Mutating a helical minibinder against PACRG

The target is PACRG from Clupeocephala, possibly a single domain of the protein: SCAIQVGGFLQLCGRLLQVDIEKLDYYHYLPLFFDGLCETEHPYEFFARQGIHDMLEHGGSKILPTVPQLIIPIKNALNTRNRQVICTTLKVLQHLVVSGEMVGEALVPYYRQILPILNIFKNINNPS

The starting binder is a 74-residue minibinder with two helices: MELSKEELKEALKKFKERAKKLEKKAKELEKKAEKAKKKGGGGAEDIIILAQTEISKLKFDKMIIELIELALKQ

The site centers on a nonpolar patch of the target formed by Tyr29, Leu32, Phe33, Tyr44, Phe47 and Ala48, bordered by loop residues Glu39 and Pro43. The binder's first helix brings Phe15 and Arg18 to it, and the second brings Phe60, Met63 and Ile64. All structures and binding effects here are computed, and none has been measured. Each design is compared with its parent, the best design up to that point.

The first design, L3S+A11M+R18F+F60I, appears unfavorable to binding in the prediction. The binder docks differently. Ser3 gives up the target's Phe46 and Phe47, Met11 trades Pro43 and Phe47 for Leu12, and Phe18 meets Ile4, with no way to keep the arginine's salt bridge to Glu39. Ile60 lies against Gly36, Glu39 and Tyr44, away from the Phe33 and Ala48 that phenylalanine covered. No single mutation can be blamed.

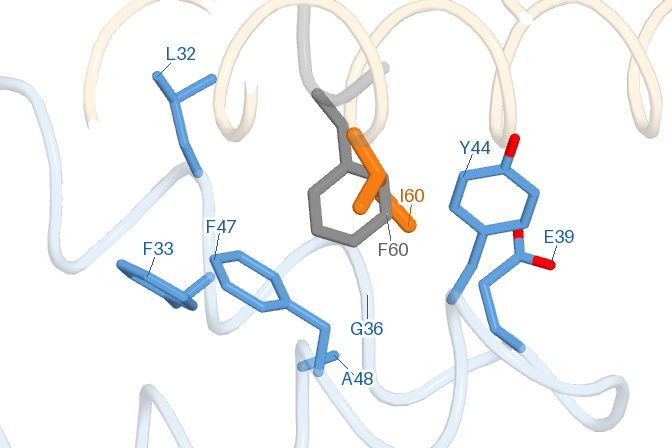
F60I beside target Phe33, Gly36, Glu39, Tyr44 and Ala48, with the old side chain gray, the new one orange and target residues blue. These views use one predicted model apiece and draw its polar contacts as dashes; some don't hold up in repeat predictions, and the text doesn't count them.

Per the model, binding drops sharply after K14R+F15Y+M63W+I68Q. In the parent, these binder positions cover the target's Tyr29, Leu32, Phe33, Pro43, Tyr44 and Phe47. The variant cannot be placed reliably, so there are no new contacts to read. Added bulk and polarity against a greasy surface may be the trouble.

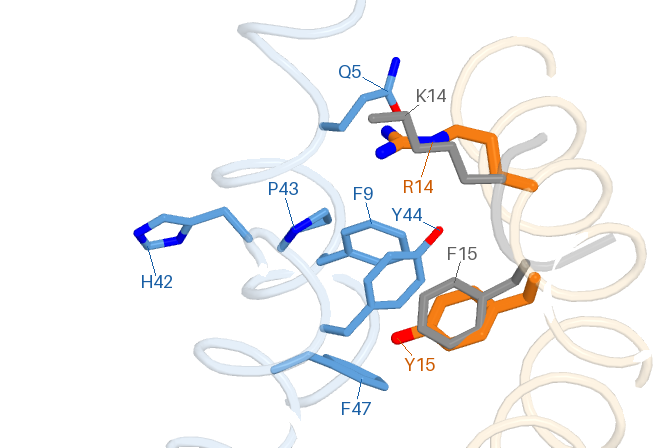
F15Y and K14R with target Pro43, Tyr44 and Phe47.

The predicted effect of L67S is that binding gets neither stronger nor weaker. Leu67, on the second helix, only grazes the target's Cys13 and Phe33, and after some repositioning the serine rests against Leu16. In this parent the leucine seems to contribute little.

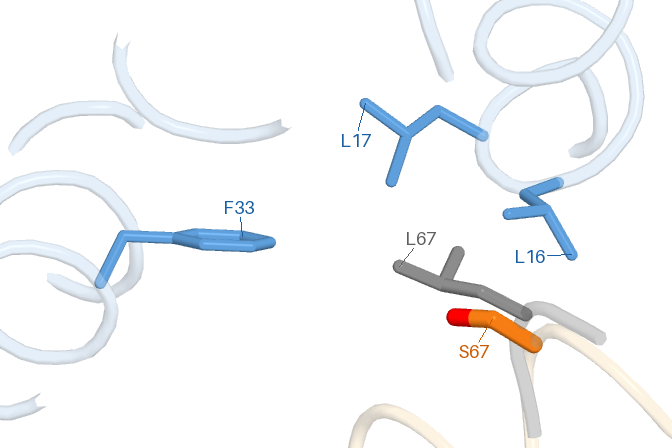
L67S with target Leu16, Leu17 and Phe33.

The modelled interaction of K14R+F15W+F60L+I64L loses a great deal of strength against the parent. Arg14 hardly reaches the target's Pro43 and Tyr44, Trp15 keeps only Tyr44, and Leu64 lets go of Phe33, although Leu60 still meets Phe33 and Ala48 and adds Gly36. As the binder moves, its Leu3 comes off Phe46 and Phe47, and its Asp61 approaches the similarly charged Glu39. The central packing probably depends on shape as well as hydrophobicity.

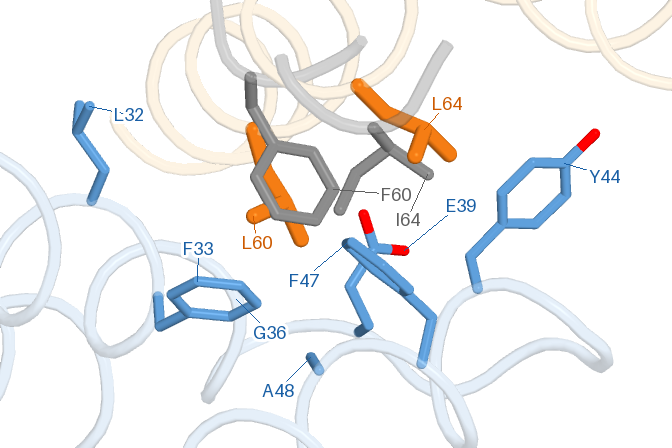
F60L and I64L with target Phe33, Gly36, Phe47 and Ala48.

K14L is expected to leave affinity intact. Despite a shift that brings binder Leu3 to the target's Phe9, Leu14 does what the lysine did, leaning on Pro43 and hydrogen bonding to Tyr44. That bond uses the binder's backbone, which may be why the charge is dispensable.

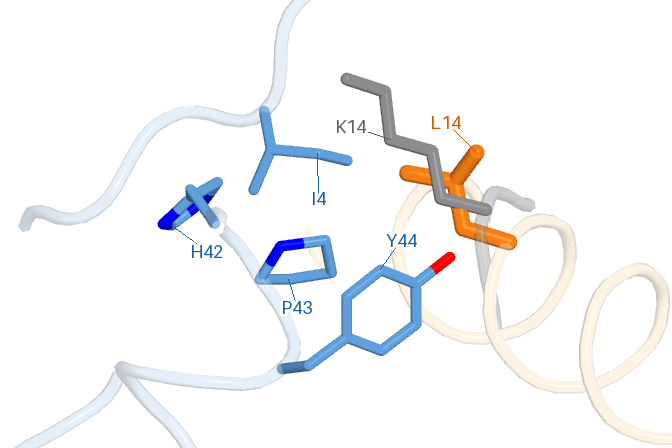
K14L with target Pro43 and Tyr44.

In the prediction, T53I is favorable to binding. Thr53, on the second helix, has no consistent partner, whereas isoleucine reaches the target's Asn76 and Thr80. The binder resettles, with its Ile49 against Asn79 and its Ser56 hydrogen bonded to the backbone of Asp35. Replacing a hydroxyl with an ethyl group plausibly provides the reach and nonpolar surface to extend the interface. This design becomes the parent.

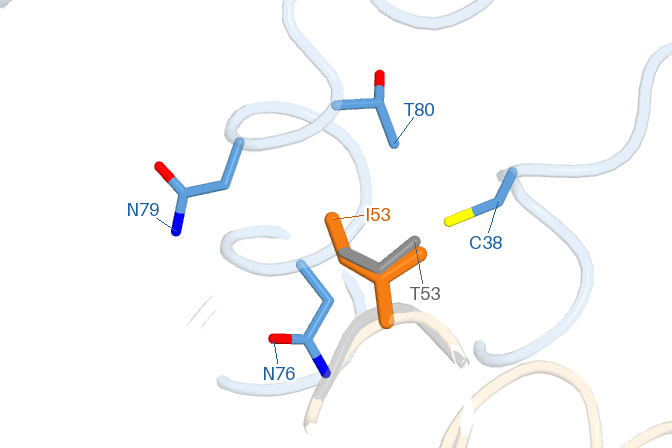
T53I with target Cys38, Asn76, Asn79 and Thr80, the old binder superimposed on the new pose.

Computed binding moves neither up nor down after S56A. Binder Ser56 hydrogen bonds to both the backbone and side chain of the target's Asp35, while alanine just sits against it. The bonds may do little more than repay the cost of shedding water. The parent keeps its serine.

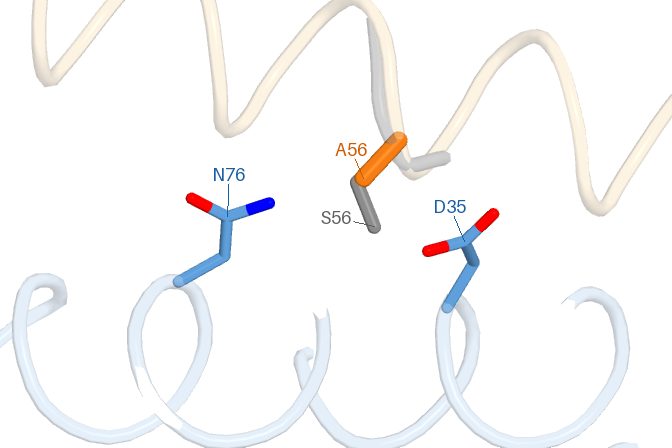
S56A with target Asp35 and Asn76.

The likely effect of K59L, as modelled, is no real change in binding. Binder Lys59 lies against the target's Leu32, and leucine only brushes Leu32 and Asp35. Neither that packing nor the positive charge appears essential.

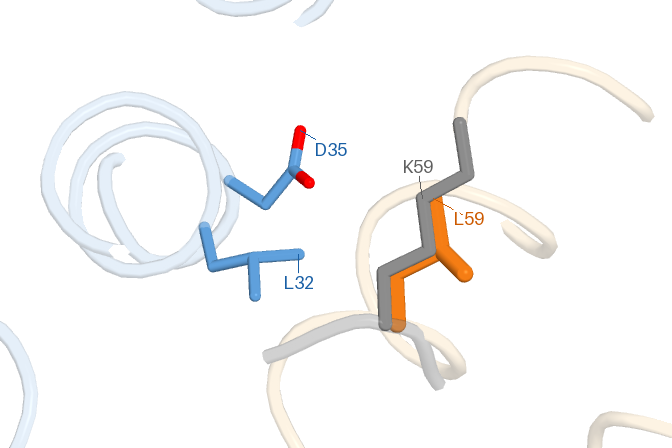
K59L with target Leu32 and Asp35.

The I53R+K57I+K59Y+L67A variant is predicted to bind far more weakly than the parent. Arg53 abandons the target's Asn76 and Thr80 and scarcely reaches Asp35, Ile57 has no lasting contact, and Tyr59 exchanges Leu32 for a glancing touch on Tyr29. In the shifted pose, binder Ala67 and Leu70 meet Leu12, while Ile49 leaves Asn79 and Ser56 loses its hydrogen bonds. The gains from T53I are undone, though this design cannot apportion the loss.

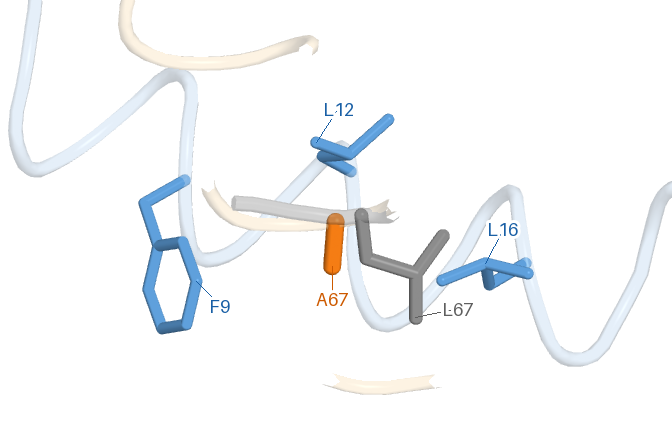
L67A with target Phe9, Leu12 and Leu16, the old binder overlaid on the new pose.

L8Y+I53L+L67K+Q74N is expected to lower affinity. Tyr8 moves from the target's Phe9 to Phe47, Lys67 lies along Phe9 and Leu16, and Asn74 drops the glutamine's faint contact with Arg15. Leu53 finds no stable partner, and binder Ile49 again leaves Asn79. Isoleucine's branching may suit position 53 better, but the accompanying mutations leave that uncertain.

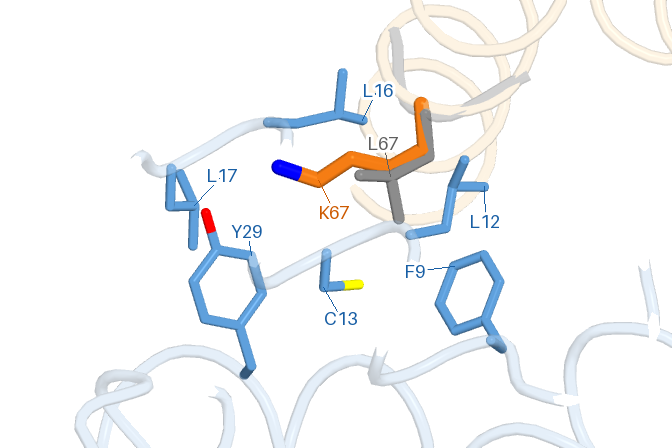
L67K with target Phe9, Leu16 and Tyr29, the old binder superimposed on the new pose.

L67A by itself comes out as strongly unfavorable to predicted binding. Leu67 makes only light contact with the target's Leu16, Tyr29 and Phe33. Alanine settles against Leu16, and binder Phe60 loses Tyr44. These contacts do not explain so large a drop, especially as serine was tolerated here in the earlier parent. This mutation could, however, account for much of the loss in I53R+K57I+K59Y+L67A.

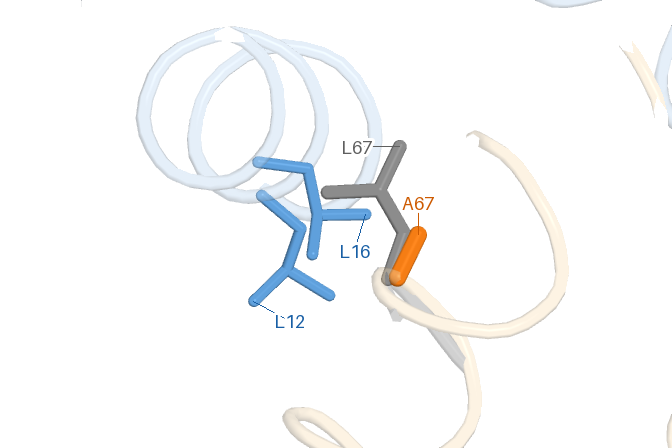
L67A with target Leu12 and Leu16, the old binder overlaid on the new pose.

According to the model, binding moves downward after K59E. The glutamate only skims the target's Leu32 and Asp35, and binder Ser56 loses its bond to the Asp35 backbone. Since leucine was tolerated with similarly slight contacts, repulsion from Asp35 is a better explanation than removal of the lysine.

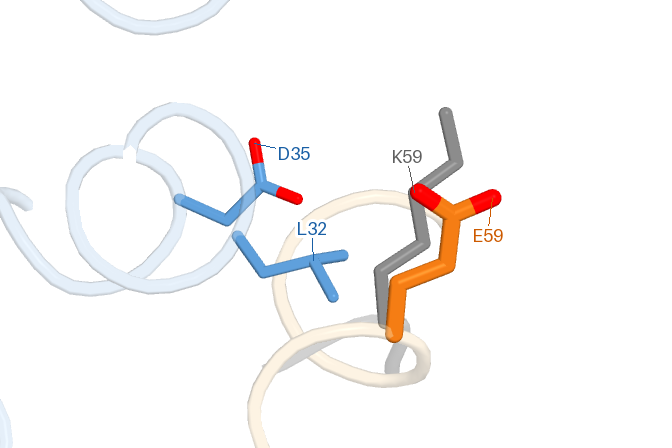
K59E with target Leu32 and Asp35.

The expected effect of M63G is that binding stays about where it is. That is surprising, because Met63 spans the target's Tyr29, Leu32 and Phe33, and glycine, a poor helix former, just grazes Leu32. Binder Leu67 now lies against Tyr29 and may partly compensate, though Ser56 packs less well with Asp35. The methionine stays.

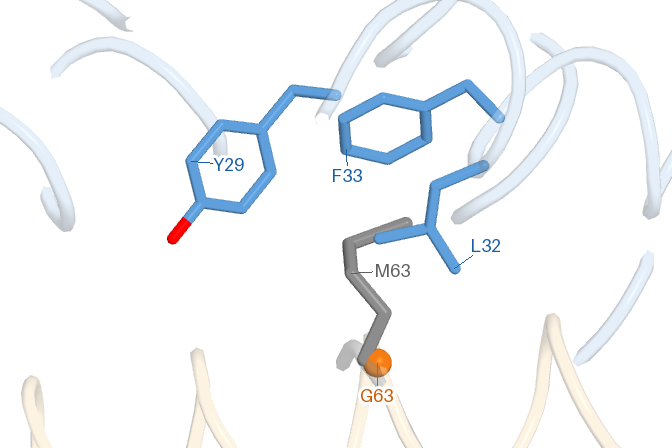
M63G with target Tyr29, Leu32 and Phe33.

The computed interaction of the R18Y variant gains strength over the parent. Arg18, on the first helix, forms a salt bridge with the target's Glu39 and leans on Tyr44. Tyrosine hydrogen bonds to Glu39 and rests against both residues, so it probably gains by combining a polar tip with a broad, rigid ring. As the binder adjusts, its Leu3 reaches Leu12, its Ile53 trades Asn76 for Cys38 and Asn79, and its Phe60 leaves Tyr44. R18Y joins T53I in the parent.

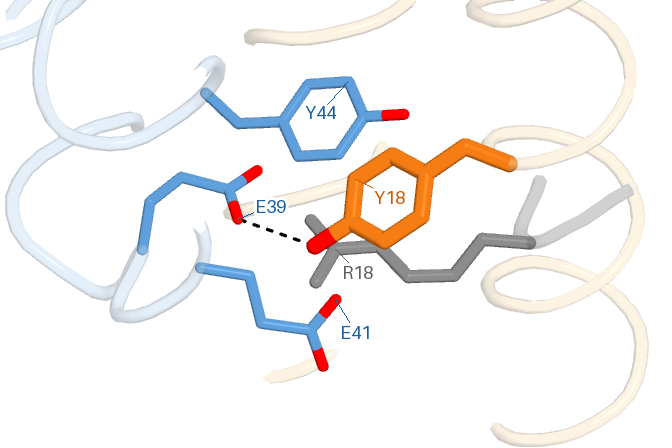
R18Y with target Glu39, Glu41 and Tyr44.

M1P is predicted to leave affinity essentially unchanged. Binder Met1 makes a backbone hydrogen bond to the target's Gln11, and proline loses it and only brushes Gly8. A bond at a presumably mobile chain end seems to be worth little.

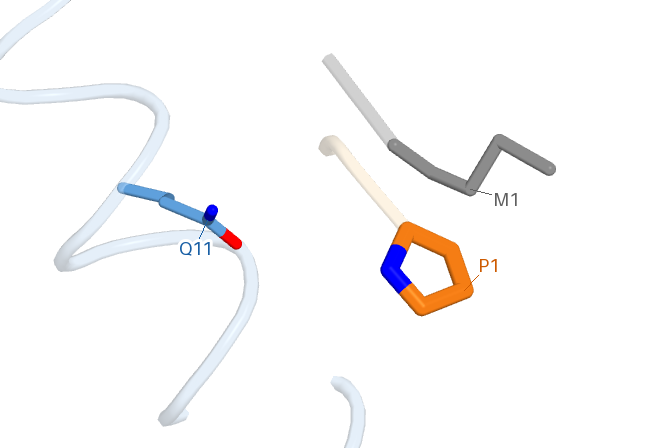
M1P with target Gln11.

It seems from the model that L3M+A11L+S56A+I64M favors binding. Met3, in the N-terminal loop, exchanges the target's Gly8, Leu12 and Arg15 for Leu16. Leu11 reaches Phe47, where Ala11 had no regular contact in this parent. Ala56 stays against Asp35 without hydrogen bonds, and Met64 keeps the isoleucine's partners, Phe33 and Phe47. Fuller nonpolar packing is a plausible cause, but only S56A was tried alone, and it was neutral in an earlier parent. All four are carried forward.

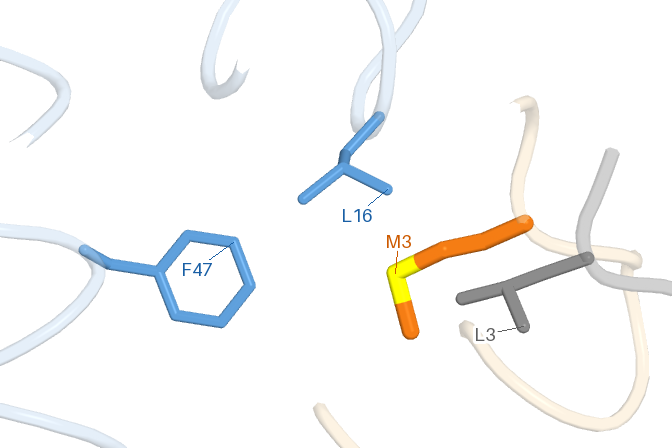
L3M with target Leu16 and Phe47, the old binder superimposed on the new pose.

D61S proves inconsequential for predicted binding. Binder Asp61 sits near the target's Glu39, and serine removes that pairing of like charges while making little contact itself. Any repulsion is apparently mild, perhaps screened by water, and the aspartate remains.

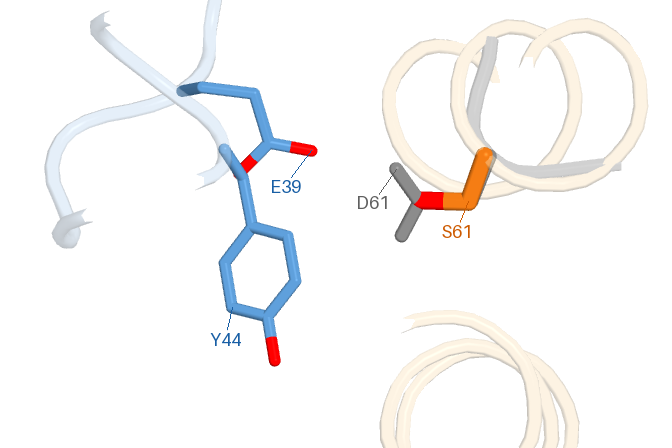
D61S with target Glu39 and Tyr44.

The best design overall carries L3M+A11L+R18Y+T53I+S56A+I64M. It is predicted to bind far better than the start, through a confidently modelled interface.

Its sequence is: MEMSKEELKELLKKFKEYAKKLEKKAKELEKKAEKAKKKGGGGAEDIIILAQIEIAKLKFDKMMIELIELALKQ

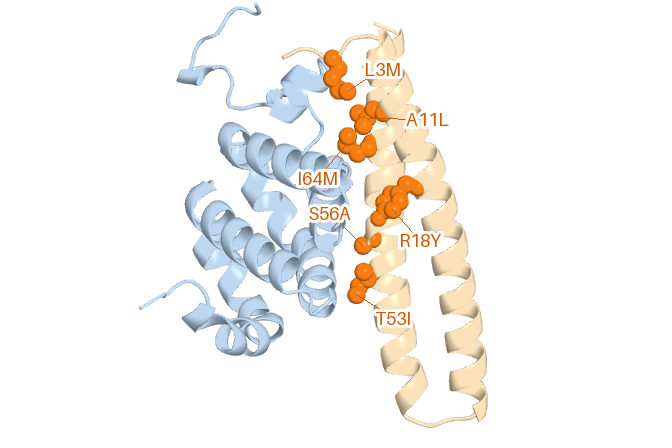
The final complex, with the target pale blue, the binder pale orange and side chains that differ from the start as orange spheres.

The predictions favor a binder that covers the target's aromatic patch with well-fitted nonpolar side chains. Binder Phe15 lies against Tyr44 and Phe47, Phe60 spans Phe33, Gly36, Phe47 and Ala48, and Leu11 and Met64 add further cover over Phe47. Every design that replaced Phe15 or Phe60 fared worse, though always with other mutations present. The clearest gains lie at the edges: tyrosine at binder position 18, to pack with Tyr44 while hydrogen bonding to Glu39, and isoleucine at 53, to reach Cys38, Asn79 and Thr80.

Binder position 56 accepts serine or alanine, and positions 1, 14, 61 and 63 each tolerate a very different residue. Position 59 can be lysine or leucine, but the predictions argue against an acid there, next to the target's Asp35. They also favor keeping Leu67, which ends up against Tyr29 and Phe33, and in particular avoiding alanine in its place.